The target is a YtoQ family protein from Cyclostephanos tholiformis.

Target sequence: MPVDVVFSGPVTDHAASDDCGGMILGGEPDKYWHDHKGAMINAIRTRNGIEDADVVVVRFGEKYKQWNAAFDAGYASALGKSLIILQQPEHDHPLKEVDAAAMAVARDPVQVVQILRYVLEGTLPG

Starting minibinder sequence: GIKTRREGDYIVHEMTLDELLEVLRIHLPDIPDRSKRIPDVSREELEERMEAKRGKRIRVRLIQ

Co-folded model of the target and the binder:
């Protein structure tokens, strides 16, 4: 069967990912250092995933770490990756410079797939 | 069907675009699929970047 896409998503087992610094480097009683070790490992994994991608889709949601997502979008942009931003309109003004670095801004998963179909097949849906 | 395999430190999934839509709905369950607008795209950038990918699979990573 034809395969259009090789997909990797966020690692949803990230209770385990939050503890990866402790599992690799030993436990940390200080919350700051525990978070820091986990962030270092996750930053490496994120960077490698971006480097391996053709298209990076960055979702800006309502109430989570938009700052980290913006950093990741900036990294993808600096590497010349094709960036799609997925966000609701309330983020348009605060993220306007991030959006300007993207090749597309999508509002839902259907639009993400429409963009990719255009890239692969050369047609936009009517 | 979706094929899953390990690439180094990653689990990756090979799929069609129709399958990707369903996977994105799973990762993004709070976004309604109600848009009927044509996406706002830089057509020239899309064509340039993806011309080299014609006839090949594209690698897509979701970050949130």
């Amino acid at each position: 069967m034809p395969v259009d896409v090789v997909f990797s998503g966020p690692v949803t087992d990230h209770a385990a990912s939050d503890d990866c610094g402790g599992m690799i480097l030993g436990g940390e009683p200080d919350k700051y250092w525990h978070d820091h070790k986990g962030a270092m490992i996750n930053a490496i994994r994120t960077r490698n995933g971006i480097e391996d991608a053709d298209v990076v889709v960055v979702r800006f949601g309502e109430k989570y770490k938009q700052w980290n997502a913006a950093f990741d979008a900036g990294y993808a942009s600096a590497l010349g990756k094709s960036l799609i931003i997925l966000q609701q309109p309330e983020h348009d003004h605060p993220l306007k410079e991030v959006d300007a670095a993207a090749m597309a801004v999508a509002r839902d998963p259907v639009q993400v797939v429409q963009i990719l179909r255009y890239v692969l097949e050369g047609t936009l849906p009517g | 069907g979706i094929k899953t395999r390990r690439e180094g430190d990653y689990i990756v999934h090979e799929m069609t675009l129709d399958e990707l839509l369903e996977v994105l709905r799973i990762h993004l369950p709070d976004i309604p699929d109600r848009s009927k607008r044509i996406p706002d795209v830089s057509r020239e950038e899309l064509e340039e970047r993806m011309e080299a990918k014609r006839g090949k699979r594209i690698r897509v990573r979701l970050i949130q």

All structures and binding outcomes described here are computed predictions, not measurements.

Trial 1 changes I to P at position 38, a binder loop residue that only grazes the target's L124, P125 and G126. The mutation is predicted to improve binding and enters the baseline. Proline makes only faint contact with target R107 and Q111, but binder D40 gains a backbone hydrogen bond to target V105. The ring may stiffen the loop in a shape that allows this pairing.

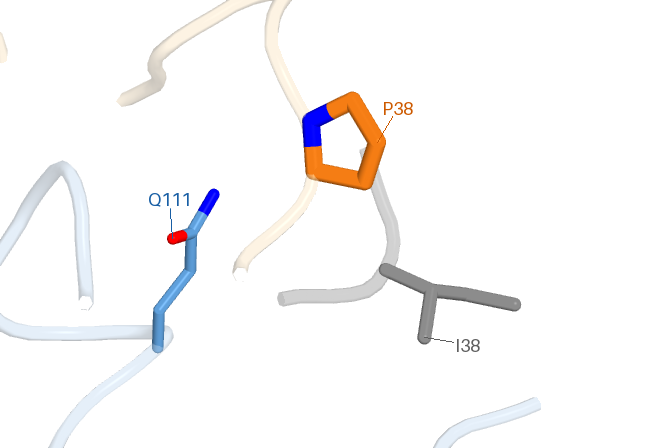
I to P at position 38 near target Q111, with the old side chain gray, the new one orange and the target blue. These views use one predicted model apiece and draw its polar contacts as dashes; the text goes by what most predictions agree on, which may be fewer bonds.

Trial 2 combines Y to I at position 10 with L to Q at position 17. The strand residue Y10 touches target N48 and G49 and hydrogen-bonds to D52, while L17, in the first helix, nestles among target V5, L116, R117 and L120. Predicted affinity falls sharply, and the baseline stays. The model finds no reliable placement. A polar amide may suit the greasy patch poorly, but losing the tyrosine could also be responsible.

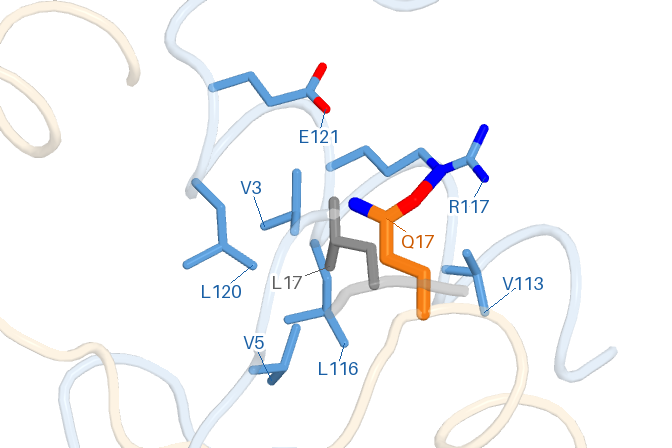
L to Q at position 17, with target V5, L116, R117 and L120.

Trial 3 changes K to I at position 36, a loop residue with no lasting target contact. This is predicted to be strongly deleterious and is dropped. No dependable complex emerges, and the contacts do not explain why.

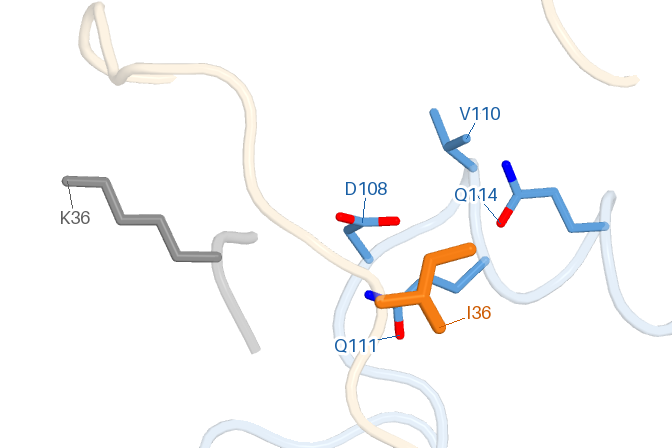
K to I at position 36, with target D108, V110, Q111 and Q114.

Trial 4 changes D to T at position 30, where the binder loop forms a salt bridge with target R59. By the model, the variant is far less likely to bind, so D30 stays. Its placement is uncertain, plausibly because neutral threonine cannot replace a charge pair that anchors the loop.

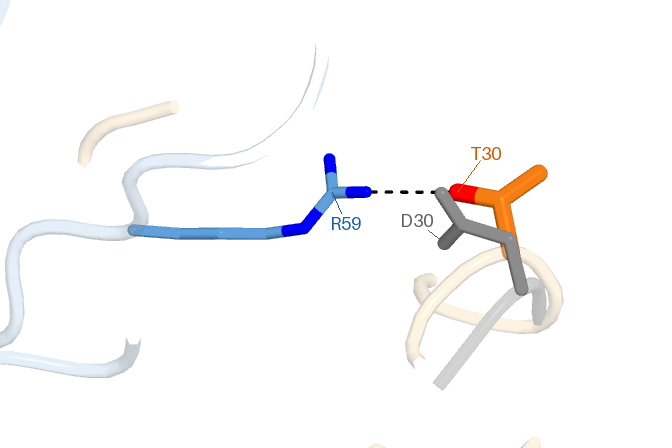
D to T at position 30, beside target R59.

Trial 5 pairs L to K at position 20 with V to I at position 60. In the first helix, L20 rests against target F7; in the third strand, V60 touches target V5 and shares backbone hydrogen bonds with V6 and S8. The pair is predicted to impair binding severely and is discarded. The binder no longer docks convincingly. Either a charge beside the aromatic ring or extra bulk at the paired strands could be the cause.

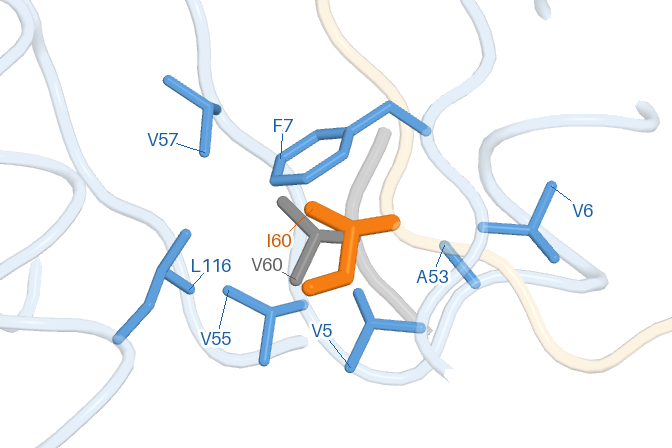
V to I at position 60, with target V5, V6 and F7.

Trial 6 changes R to W at position 37. This loop arginine forms a salt bridge with target D92, lies against target R107 despite their like charges, and hydrogen-bonds through its backbone to target Q111. The mutation is predicted to be very harmful and is not kept. No clear binding mode remains, perhaps because tryptophan gives up the salt bridge and fits less easily than a flexible chain.

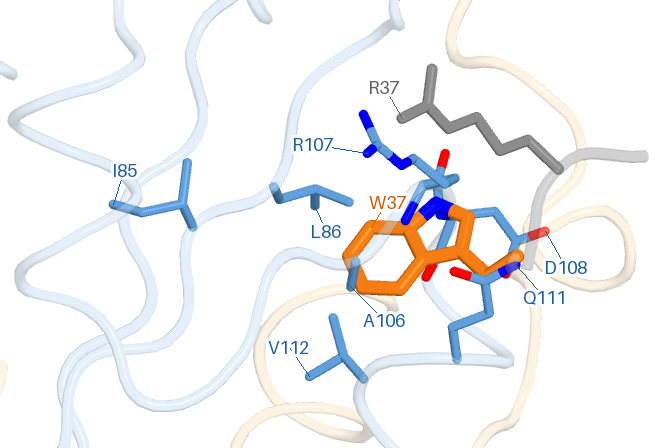
R to W at position 37, with target R107, D108 and Q111.

Trial 7 changes E to Q at position 45, a second-helix residue that just brushes target A102. Predicted affinity rises, and Q45 joins P38 in the baseline. The glutamine hydrogen-bonds to the backbone of target A101 and A102 and leans on M103. The likely reason is that an amide can donate hydrogen bonds to backbone carbonyls, which a carboxylate of similar size cannot.

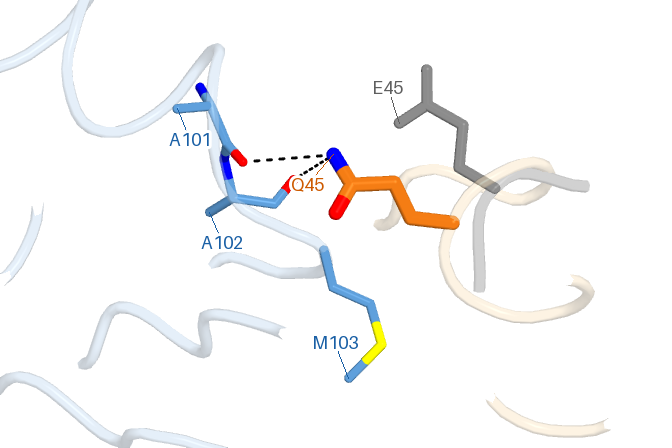
E to Q at position 45, with target A101, A102 and M103.

Trial 8 makes two mutations, P to H at position 38 and L to Y at position 46. The proline skims target R107 and Q111, and the second-helix leucine sits against target M103 and Y118. Together they are predicted to be highly deleterious, and the baseline holds. The model cannot settle on a complex. A looser loop or an oversized ring could each account for that.

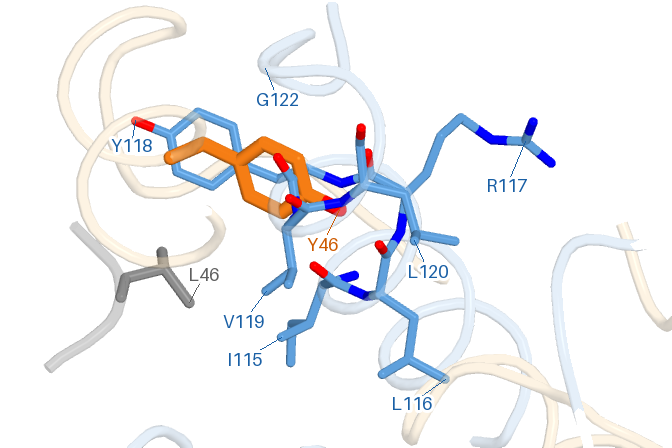
L to Y at position 46, with target I115, Y118 and V119.

Trial 9 changes G to M at position 55, a loop residue in marginal contact with target L120. Predicted affinity falls steeply, so glycine remains. Methionine reaches target D54, but binder D40 loses its salt bridge to target R107, and binder Q45 and R49 lose contacts with target A101 and M103, respectively. Glycine may permit a turn that keeps the preceding helix seated.

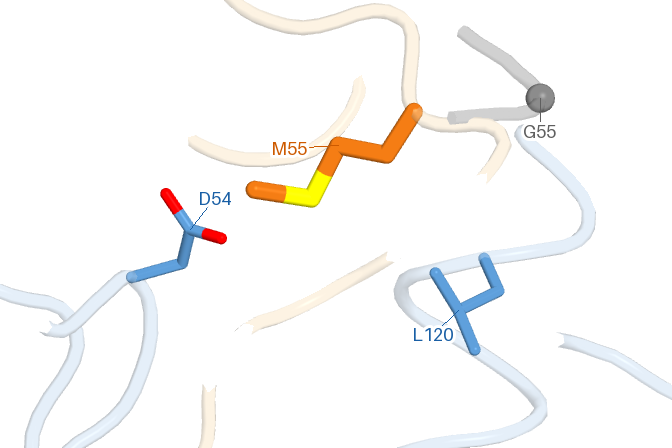
G to M at position 55, with target D54 and L120.

Trial 10 combines D to R at position 30 with R to S at position 59. Binder D30 pairs with target R59, while the binder's own R59, in the third strand, touches target V6 and A53 and hydrogen-bonds to D52, D54 and V55. The model makes this variant much less likely to bind, and it is set aside. Serine keeps the strand pairing but loses the V6 and A53 contacts, and R30 finds no steady partner. Reversing the charge is the likelier cause given trial 4, though it is not isolated here.

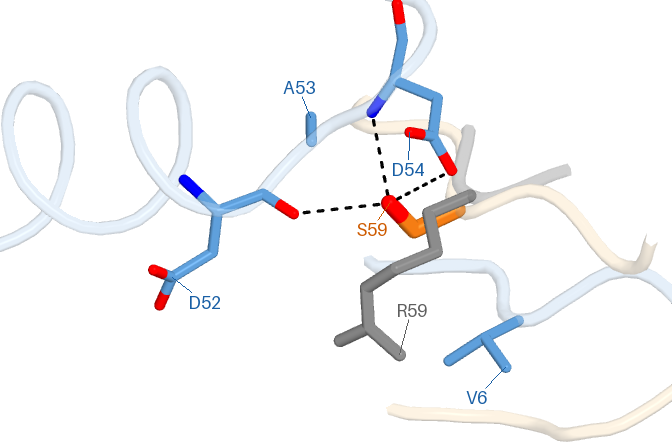
R to S at binder position 59, with target V6, D52, A53 and D54.

Trial 11 changes I to A at position 58. This third-strand isoleucine contacts target D54, V55 and L120, and its backbone pairs with target D4 and V6. The mutation is predicted to impair binding and is rejected. Alanine retains only the L120 contact and the V6 pairing, suggesting that a larger nonpolar side chain helps hold the strand in place.

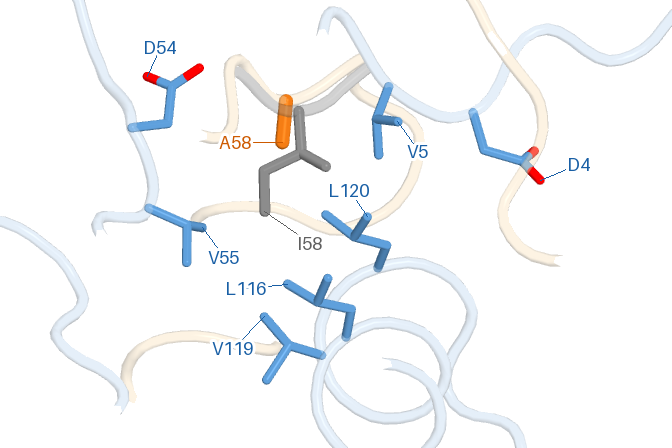
I to A at position 58, with target D4, D54, V55 and L120.

Trial 12 alters the second strand with Y to W at position 10 and M to W at position 15. Y10 touches target N48; M15 lies against target V5 and F7 and makes backbone hydrogen bonds with D4 and V5. The combination is predicted to be very harmful, and neither mutation is kept. No trustworthy complex is found. One or both indole rings may be too large for this surface.

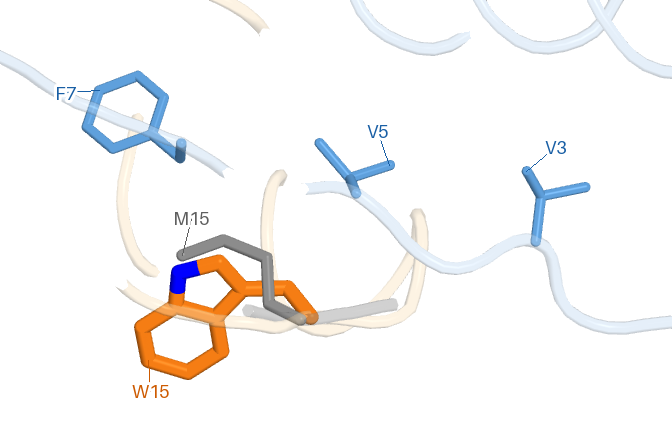
M to W at position 15, with target V3, V5 and F7.

Trial 13 tries M to V at position 15 with R to L at position 59. The methionine side chain meets target V5 and F7, and the arginine meets target V6, A53 and the D52 backbone. The pair is predicted to be neutral, leaving the baseline unchanged. Valine still touches V5, leucine still touches V6, and both keep their backbone hydrogen bonds. Strand pairing may matter more here than the original side chains, although offsetting effects are possible.

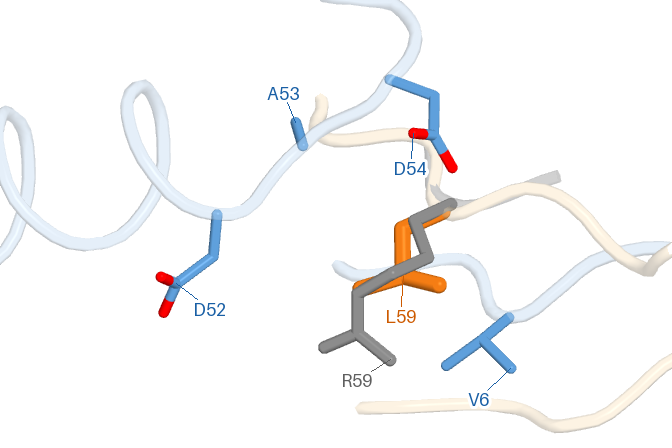
R to L at binder position 59, with target V6, D52, A53 and D54.

Trial 14 changes L to E at position 17, whose side chain sits among target D4, V5, L116, R117 and L120. Predicted affinity falls a long way, and leucine stays. The model cannot place the binder with confidence. Burying a carboxylate in a largely nonpolar patch near an aspartate is probably costly, consistent with the polar replacement in trial 2.

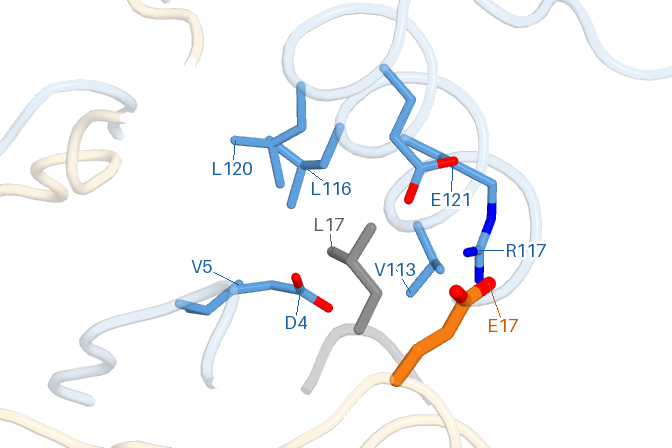
L to E at position 17, with target D4, V5, L116, R117 and L120.

Trial 15 changes I to K at position 58, replacing the side chain that meets target D54, V55 and L120. This is predicted to impair binding greatly and is dropped. No reliable pose results. Although D54 offers an opposite charge, this trial and the alanine variant together suggest that the site needs hydrophobic bulk.

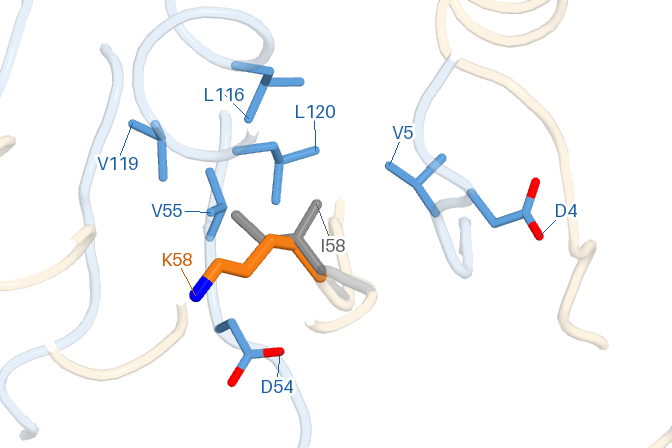
I to K at position 58, with target D54, V55, L116 and L120.

Trial 16 combines K to L at position 53 with L to F at position 62. K53, in the second helix, forms a salt bridge with target D54; L62, in the third strand, touches target F7, P10 and V57 and pairs with the S8 backbone. The pair is predicted to be beneficial, and both enter the baseline. L53 trades the salt bridge for contact with target V119. F62 stays against F7 and V57 and adds backbone pairing with target V6, while the binder's second strand shifts its pairing along the target. Better hydrophobic fit is a plausible reason, but neither mutation can be credited alone.

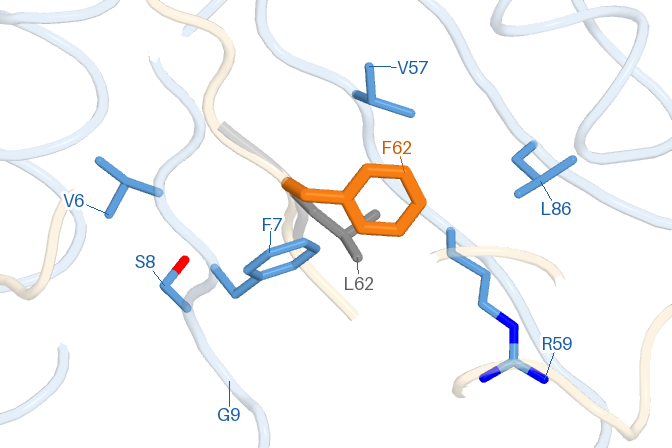
L to F at position 62, with target V6, F7, S8 and V57.

Trial 17 changes R to V at position 61. The arginine touches target V6 and G49, hydrogen-bonds to S8, and pairs through its backbone with V55 and V57. The mutation is predicted to be harmless but brings no gain, so it is not adopted. Valine contacts target G49 and A53 and preserves the pairing, which is probably this position's main contribution.

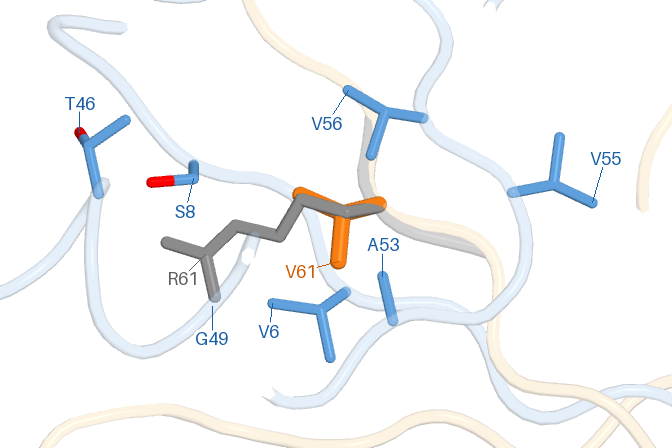
R to V at position 61, with target V6, S8, G49 and A53.

Trial 18 changes H to Y at position 13, a second-strand residue that rests on target F7 and pairs with the V5 backbone. By the model, the variant is about as likely to bind, and the baseline keeps histidine. Tyrosine makes the same contacts, so either ring appears adequate.

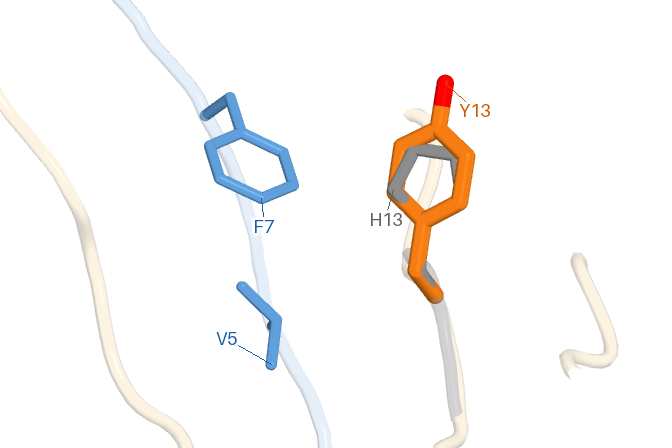
H to Y at position 13, with target V5 and F7.

Trial 19 pairs R to H at position 37 with L to A at position 46. R37 forms a salt bridge with target D92 and contacts R107 and Q111, while L46 lies against target M103 and Y118. The combination is predicted to be strongly deleterious and is discarded. Histidine keeps the R107 and Q111 contacts but loses the salt bridge, and alanine meets the leucine's partners with less surface. The missing charge pair would fit trial 6, but thinner packing may also contribute.

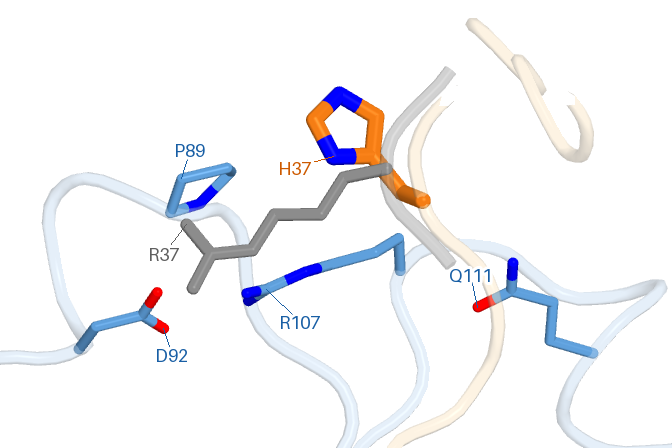
R to H at position 37, with target P89, D92, R107 and Q111.

The best design is the baseline from trial 16, carrying I to P at position 38, E to Q at position 45, K to L at position 53 and L to F at position 62. The model is confident in its interface and finds it far more likely to bind than the start.

Final sequence: GIKTRREGDYIVHEMTLDELLEVLRIHLPDIPDRSKRPPDVSREQLEERMEALRGKRIRVRFIQ

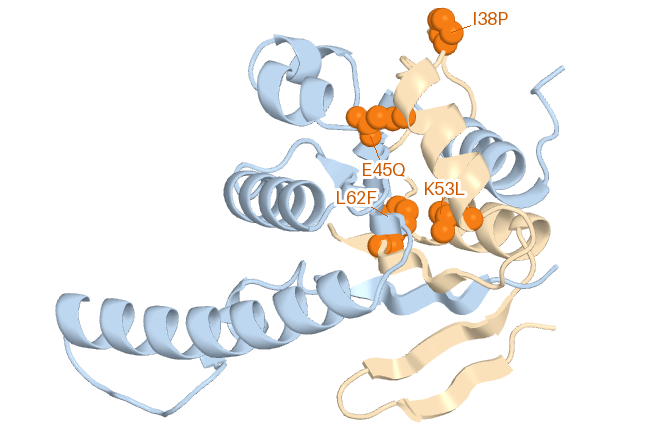
The final complex, with the target pale blue, the binder pale orange and side chains that differ from the start as orange spheres.

The predictions favor a binder whose strands pair with the target backbone along V3 to S8 and D54 to R59. Side chains at binder positions 13, 15, 59 and 61 appear to allow some variation when that pairing survives. Nonpolar side chains fill in around the strands: leucine at 17 against target L116, isoleucine at 58 against target L120 and, as a pair, leucine at 53 and phenylalanine at 62 against target V119 and F7. The favored polar residues are an acid at 30 for target R59, arginine at 37 for target D92 and an amide at 45 for the backbone of target A101 and A102. In the binder's loops, the model prefers lysine at 36, proline at 38 and glycine at 55.

The predictions argue against an acid at binder position 17, a small or basic residue at 58, and giving up the salt bridges at 30 and 37. Lysine at 20, tryptophan at 15 and replacements for binder Y10 or L46 also deserve caution, though each is tested only alongside another mutation.